# Mutations in a minibinder against an Aeromonas signal peptidase

The target is an S26 family signal peptidase from Aeromonas, possibly a single domain of the protein.

Target sequence: MTKQHYLLAGTLCAAAIMSTLPSYLVMPISSSVRPSLLIKLSGVTPKKGDYVTFELHNDKLKGGHAFLTKRVGCVAGDTLENRAGAFFCNGDFMVIALDKDGYGRALSQFIFNGIIPANKAFMVGDNPNSYDSRYWGLTPLDNAVYSFPIF

Starting 70-residue helical minibinder: MSPEEIQAKLYELANRAQNNQKLLWKHQEIYHMFVEYLDKVEAGDEEGAEETYQELMKKIAELEAEIDAQ

In silico complex, binder last:
């Protein structure tokens, strides 16, 4: 193949890749996590500390549902404890539940003490006032897509 | 203060600091100290609980002063 054929093929491959990238990218709306841009990678099993993107159905969300990006804080087999409104994973402090959100609306904390069951995780944001598993409880991991932070 | 009063105070401070991420991080550290105090009381560590209580009251007062100054 000539040099011109290699350049054309490379340009077409780059264009095809760039045209599909937007469907894999995530820009978290709420700023509850530090990364501003992530790429979803299906087929990667999320682990504690990883970012994931998932759909949440909840009355507190506009439209009753949203796609959210959070960090996996505690996973199946770990011991999750709520002690006086503070959450611990295997004895390590994670976050506290607040009693109101930024709009003054009441928040009810998730009450759970025990081993996290299979295919469930406790999701946390990076900010103290993140709306996450502190309030909505355990999230199924099979509906969550591993999201690699770009920046 | 009773544990219930301390918890109520800490929630009040968090609500007053909702728009200040720096103060919310300090609040989270102080709340963790409150849970440590409760743990020491339950464990019967009277000396450790008293030391933690005094530091906790100091930190709560400092946080409230910072909130009032924002």
């Amino acid at each position: 193949m000539t040099k011109q054929h290699y350049l054309l093929a490379g340009t077409l491959c780059a264009a095809a890749i760039m045209s599909t990238l937007p469907s894999y990218l995530v820009m978290p709306i709420s700023s509850s996590v530090r990364p501003s841009l992530l790429i979803k990678l299906s087929g990667v099993t999320p682990k504690k500390g990883d970012y994931v993107t998932f759909e949440l159905h909840n009355d507190k969300l506009k439209g009753g549902h949203a796609f959210l990006t959070k960090r996996v804080g505690c996973v199946a087999g770990d011991t999750l404890e709520n002690r006086a409104g503070a959450f611990f994973c295997n004895g390590d402090f994670m976050v506290i539940a607040l009693d109101k959100d930024g709009y003054g609306r009441a928040l009810s904390q998730f009450i759970f003490n025990g081993i996290i069951p299979a295919n469930k995780a406790f999701m946390v944001g990076d900010n103290p006032n993140s709306y996450d598993s502190r309030y909505w409880g355990l999230t199924p991991l099979d509906n969550a897509v591993y999201s690699f932070p770009i920046f | 203060m009773s544990p219930e009063e301390i918890q109520a105070k800490l929630y009040e401070l968090a609500n007053r600091a909702q728009n200040n991420q720096k103060l919310l991080w300090k609040h989270q550290e102080i709340y963790h100290m409150f849970v440590e105090y409760l743990d020491k009381v339950e464990a019967g560590d009277e000396e450790g609980a008293e030391e933690t209580y005094q530091e906790l009251m100091k930190k709560i007062a400092e946080l409230e002063a910072e909130i009032d100054a924002q």

The site on the target combines strand residues, including R83, F88, F93 and I96, with loops around A84, A97 to G102 and D126 to N129. All structures and changes in binding described here are computed, not measured.

## 1. A14Q/Q28M/L38V

In the prediction, A14Q/Q28M/L38V appears to compromise binding severely. Q14 rests against target L98, which A14 only grazed, and M28 adds target V95, I96 and P128 to the F93 contact of Q28. V38 loses a marginal contact with target A84. The added contacts do not explain the loss, and this mutant cannot separate the three effects.

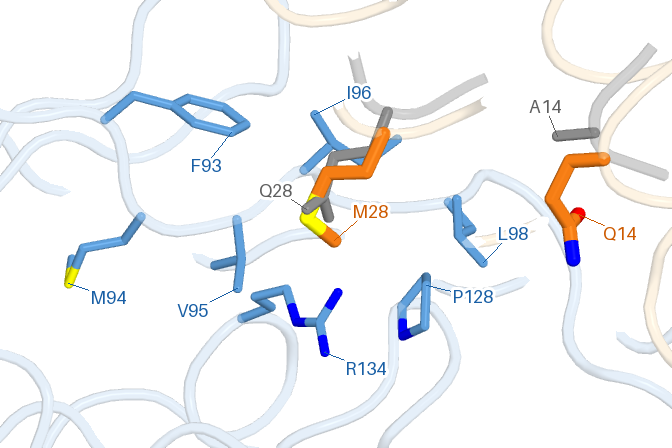
Q28M and A14Q near target F93, I96 and L98, with old side chains gray, new ones orange and target residues blue. Here and below, any dashes link polar atoms that lie close in one sampled model; the description keeps to bonds found in a majority of the models.

## 2. Y31K

Put simply, Y31K is predicted to make the binder stick far less tightly. Y31 hydrogen-bonds to the backbone of target A84 and lies against target I96, whereas the mutant cannot be placed reliably. A charge is probably unwelcome beside this hydrophobic side chain.

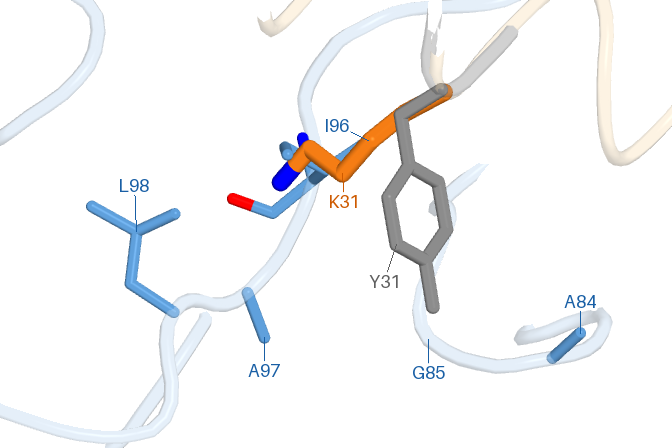
Y31K overlaid on the earlier pose, near target A84 and I96.

## 3. I67V

Following I67V, the target is expected to be bound better than by the starting design. Neither side chain at this helix 3 position touches the target consistently, so contacts do not explain the gain. I67V is carried forward.

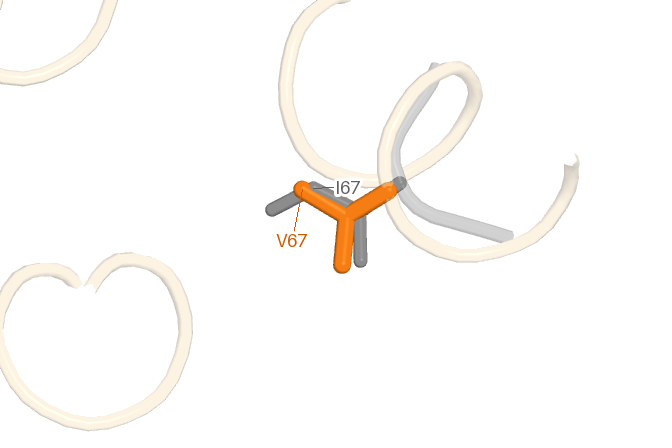
I67V, with no target residue close enough to draw.

## 4. N15Y/H27F/Q28G

N15Y/H27F/Q28G yields a binder predicted to grip far less firmly than the best design so far. Beforehand, N15 hydrogen-bonds to target D99 and touches K100, H27 grazes target L98, and Q28 meets target F93. The mutant's pose is uncertain. A lost hydrogen bond or a helix loosened by glycine could contribute.

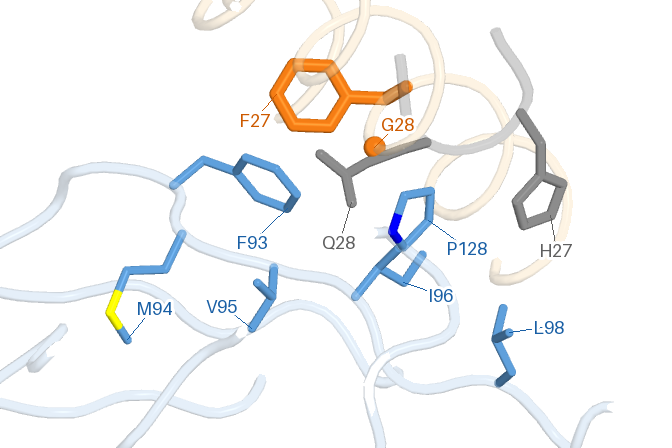
Q28G and H27F near target F93, I96 and L98.

## 5. W25R

The W25R mutant is expected to bind far less avidly than the best design so far. W25 lies against target D126 and P128, but the mutant adopts a different pose in which R25 merely brushes target A84. In this sequence, the tryptophan ring may help hold the binder against the proline-bearing loop.

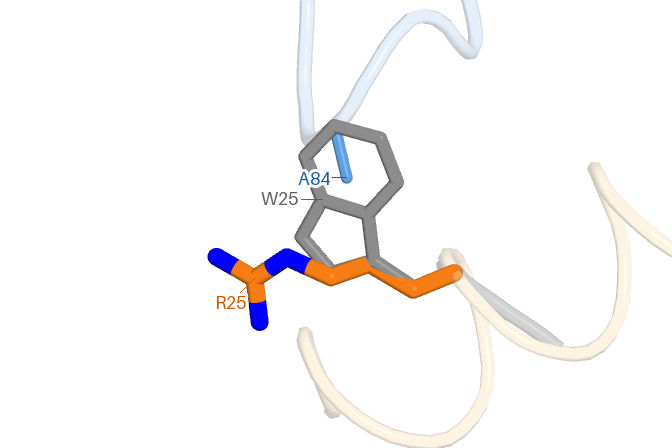
W25R near target A84, with the old binder overlaid on the new pose.

## 6. Y31M

Compared with the best design so far, the binder carrying Y31M shows a gain in predicted affinity. M31 gives up the hydrogen bond to target A84 but stays against target I96, while contact with target N127 passes from binder Q21 to W25. Hydrophobic packing at position 31 therefore seems more important than the hydrogen bond. Y31M is carried forward.

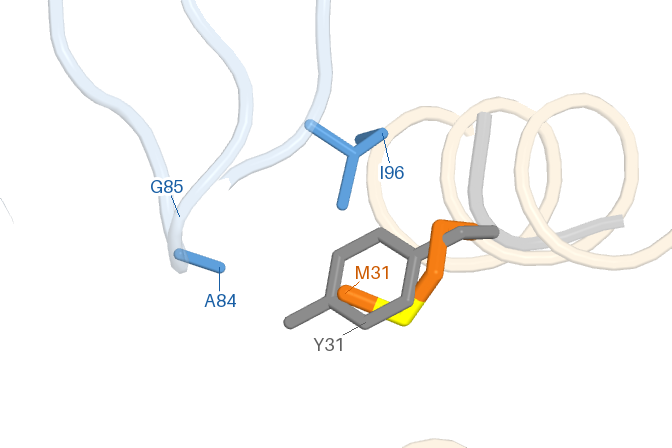
Y31M beside target A84, G85 and I96.

## 7. E29K

As modelled, E29K appears to be neutral and is not kept. Neither residue engages the target steadily, which may be why the charge reversal is tolerated. Contact with target N127 returns from binder W25 to Q21.

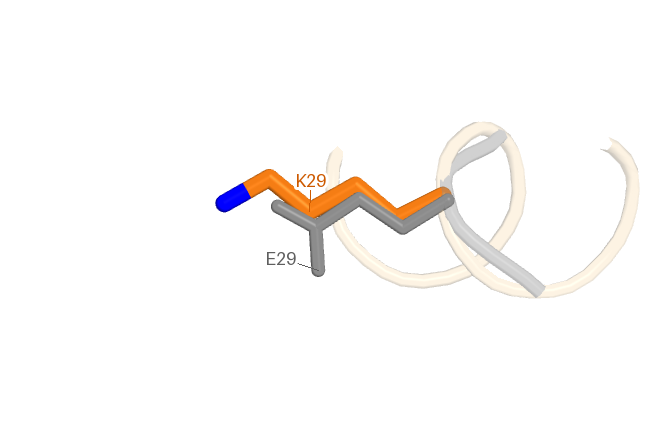
E29K, with no target residue near enough to show.

## 8. Q28I

Q28I makes the binder stick less tightly in the prediction. I28 retains the contacts with target F93 and I96 and adds P128, and binder Y11 gains a hydrogen bond to target Q109. However, binder W25 loses target D126 and N127, suggesting that the branched side chain disturbs its neighbor's fit.

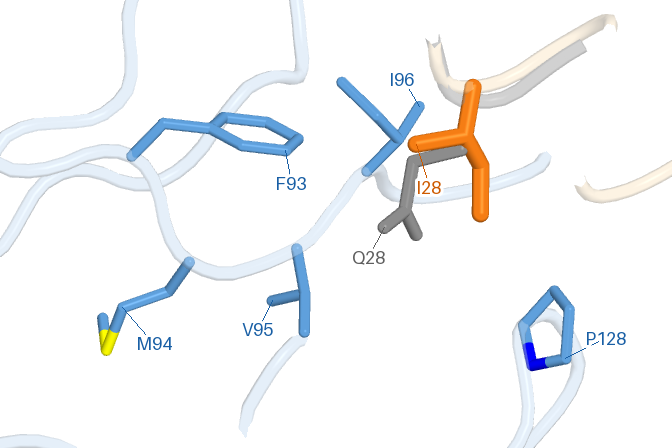
Q28I among target F93, I96 and P128.

## 9. N15H/L24F/M31E

After N15H/L24F/M31E, predicted binding is far worse than for the best design so far. No reliable pose remains to show the former contacts of N15 with target D99 and K100, L24 with target P128 and N129, or M31 with target I96. A charge at position 31 is a plausible cause, as with Y31K, but it is not isolated here.

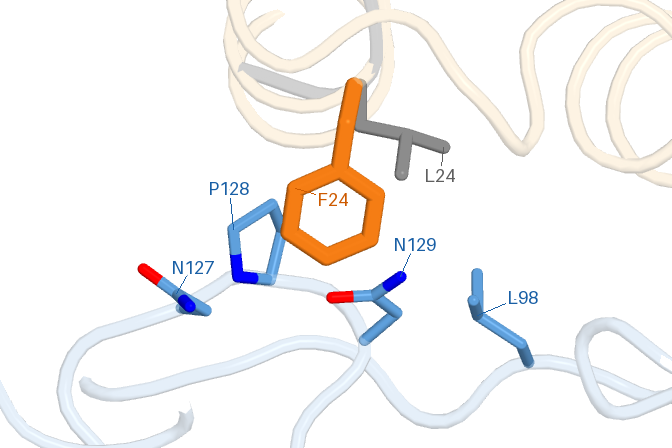
L24F overlaid on the earlier pose, near target P128 and N129.

## 10. L38V

L38V gives a binder with a much weaker computed grip than the best design so far. The slight contact with target A84 disappears and binder H32 leaves target F88, although binder Y11 gains a hydrogen bond to target Q109. The smaller side chain may alter how helix 2 sits. It could also account for the loss in mutant 1.

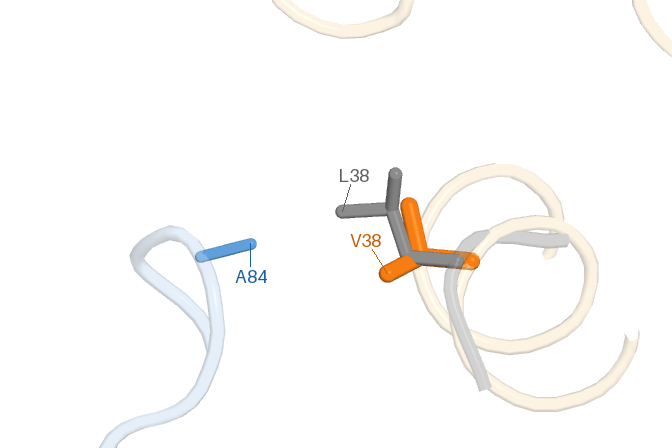
L38V near target A84.

## 11. H32L

The H32L mutant is predicted to bind about as well as the best design so far and is not kept. Leucine contacts target F88 and F93 as histidine does, so these rings seem to need a packing partner rather than histidine's polar groups.

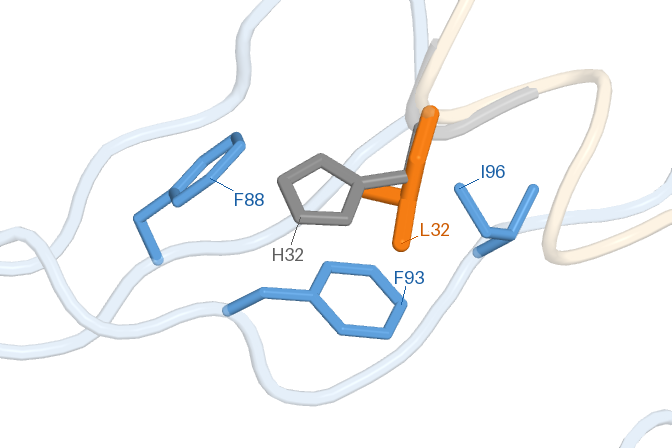
H32L beside target F88 and F93.

## 12. Q21V/L24D/Q28R

Relative to the best design so far, Q21V/L24D/Q28R shows a large loss of predicted affinity. Beforehand, Q21 hydrogen-bonds to target N129, L24 covers target P128 and N129, and Q28 meets target F93 and I96. The mutant has no dependable placement, possibly because two new charges would face largely nonpolar surfaces.

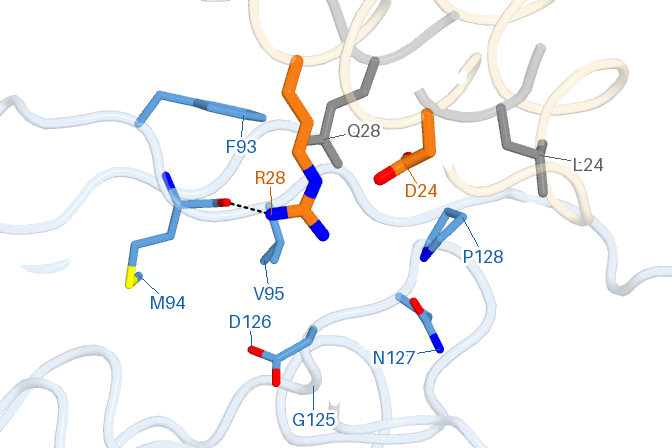
Q28R and L24D near target F93, D126 and P128.

## 13. Y11W

In the model, Y11W appears to weaken binding greatly. Y11 lies against target L98 and D99, whereas W11 keeps D99, loses L98 and hydrogen-bonds to the backbone of target A97. The larger ring may fit this loop poorly despite the new bond.

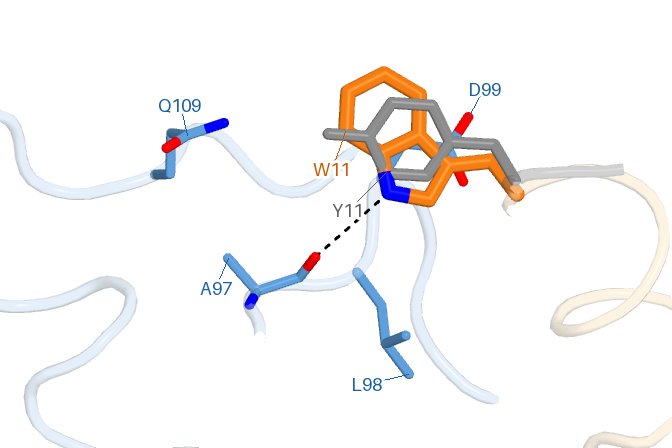
Y11W beside target A97, L98 and D99.

## 14. Q21E/H32K/T52L

Q21E/H32K/T52L is predicted to leave the binder sticking much as before and is not kept. E21 trades the hydrogen bond to target N129 for contact with P128, and K32 keeps target F93 but loses F88. Position 52 still makes no lasting contact, while binder Y11 gains a hydrogen bond to target Q109. The effects may be small or may cancel.

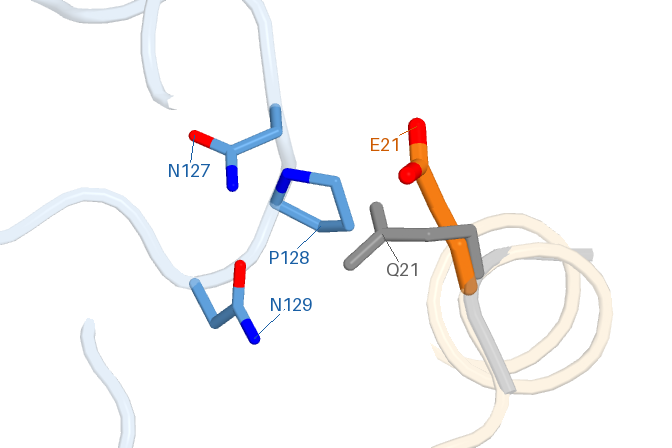
Q21E near target N127, P128 and N129.

## 15. Q21M

Following Q21M, the target is expected to be bound about as well as by the best design so far. M21 replaces the hydrogen bond to target N129 with packing against N127 and P128, while binder W25 loses target N127. The new packing may offset these losses. Q21M is not kept.

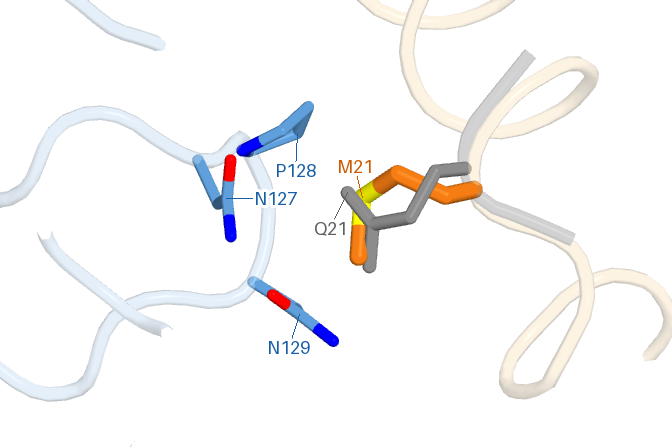
Q21M beside target N127, P128 and N129.

## 16. N19E/W25R/M31Y

N19E/W25R/M31Y yields a binder predicted to grip more firmly than the best design so far, and all three mutations are carried forward. R25 keeps the tryptophan's contact with target P128 and hydrogen-bonds to the backbone of target D126, despite the like charge of target R34 nearby. Y31 stays against target I96 and regains its bond to target A84. Binder Q18 adds backbone and side-chain hydrogen bonds to target N129, and binder Q21 takes over contact with target N127.

This sequence differs from mutant 5 only by N19E, so that mutation appears to make R25 workable. Like N19, E19 has no stable target contact. It may act indirectly, through the binder loop that carries Q18.

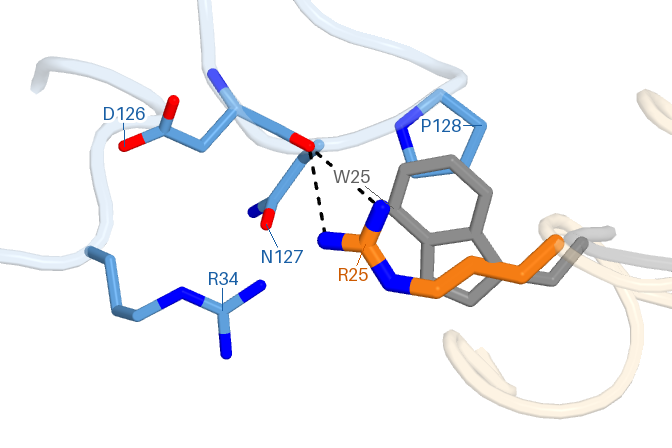
W25R among target R34, D126, N127 and P128.

## 17. L38I

The L38I mutant is expected to bind much as the best design so far does and is not kept. Like valine, isoleucine loses the faint contact with target A84, so that contact is unlikely to explain the L38V result. Side-chain size may matter more, although the two mutations were made in different backgrounds.

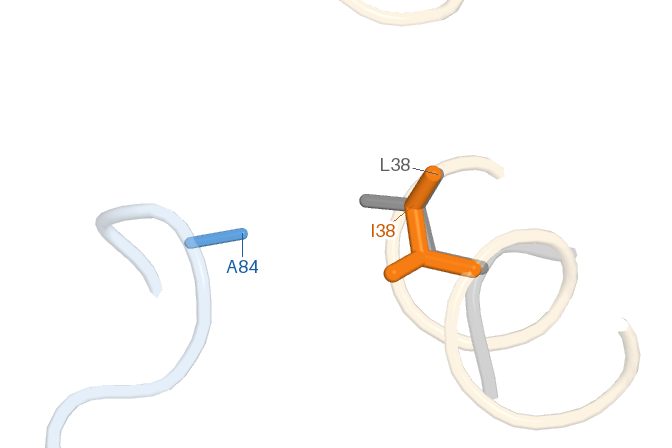
L38I near target A84.

## 18. L24V

Compared with the best design so far, the binder carrying L24V shows a large drop in computed affinity. L24 rests against target P128 and N129, whereas the mutant finds no well-defined pose. Valine may be too short to reach this loop, or less suited to the helix.

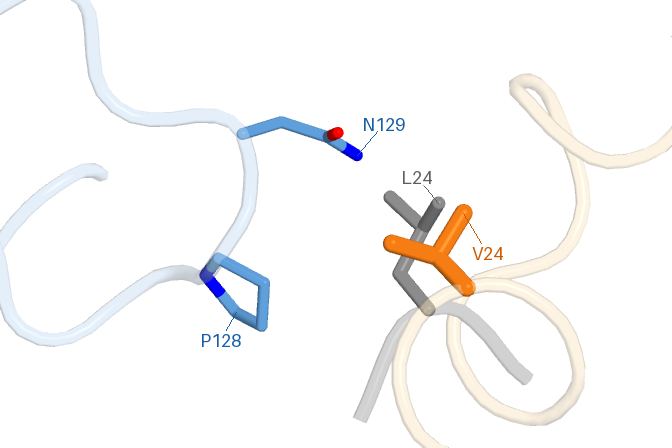
L24V near target P128 and N129.

## The final design and what the target favors

The best design overall is mutant 16, which carries N19E/W25R/I67V relative to the start. It is predicted to bind far better than the starting design, with a confidently modelled interface.

Final sequence: MSPEEIQAKLYELANRAQENQKLLRKHQEIYHMFVEYLDKVEAGDEEGAEETYQELMKKIAELEAEVDAQ

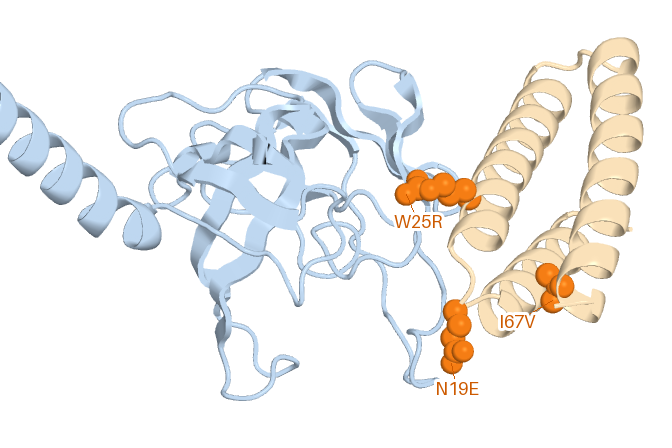
The final complex, with the target pale blue, the binder pale orange and side chains that differ from the start as orange spheres.

The predictions favor an uncharged center on binder helix 2: leucine at 24 against target P128, glutamine at 28 against target F93 and I96, and tyrosine or methionine at 31 against target I96. Histidine or leucine at 32 covers target F88 and F93, and binder V35 also meets target F88.

Polar contacts surround this center. Binder N15 bonds to target D99, binder Q18 links target K100 and N129, and binder D39 forms a salt bridge with target R83, although none of these is tested alone. Position 25 suits tryptophan, or arginine when E19 is present. Valine is favored at 67, while positions 21 and 29 tolerate the single mutations tried.

The predictions argue against a charge at binder position 31, valine at 24 or 38, isoleucine at 28, tryptophan in place of Y11, and R25 without E19.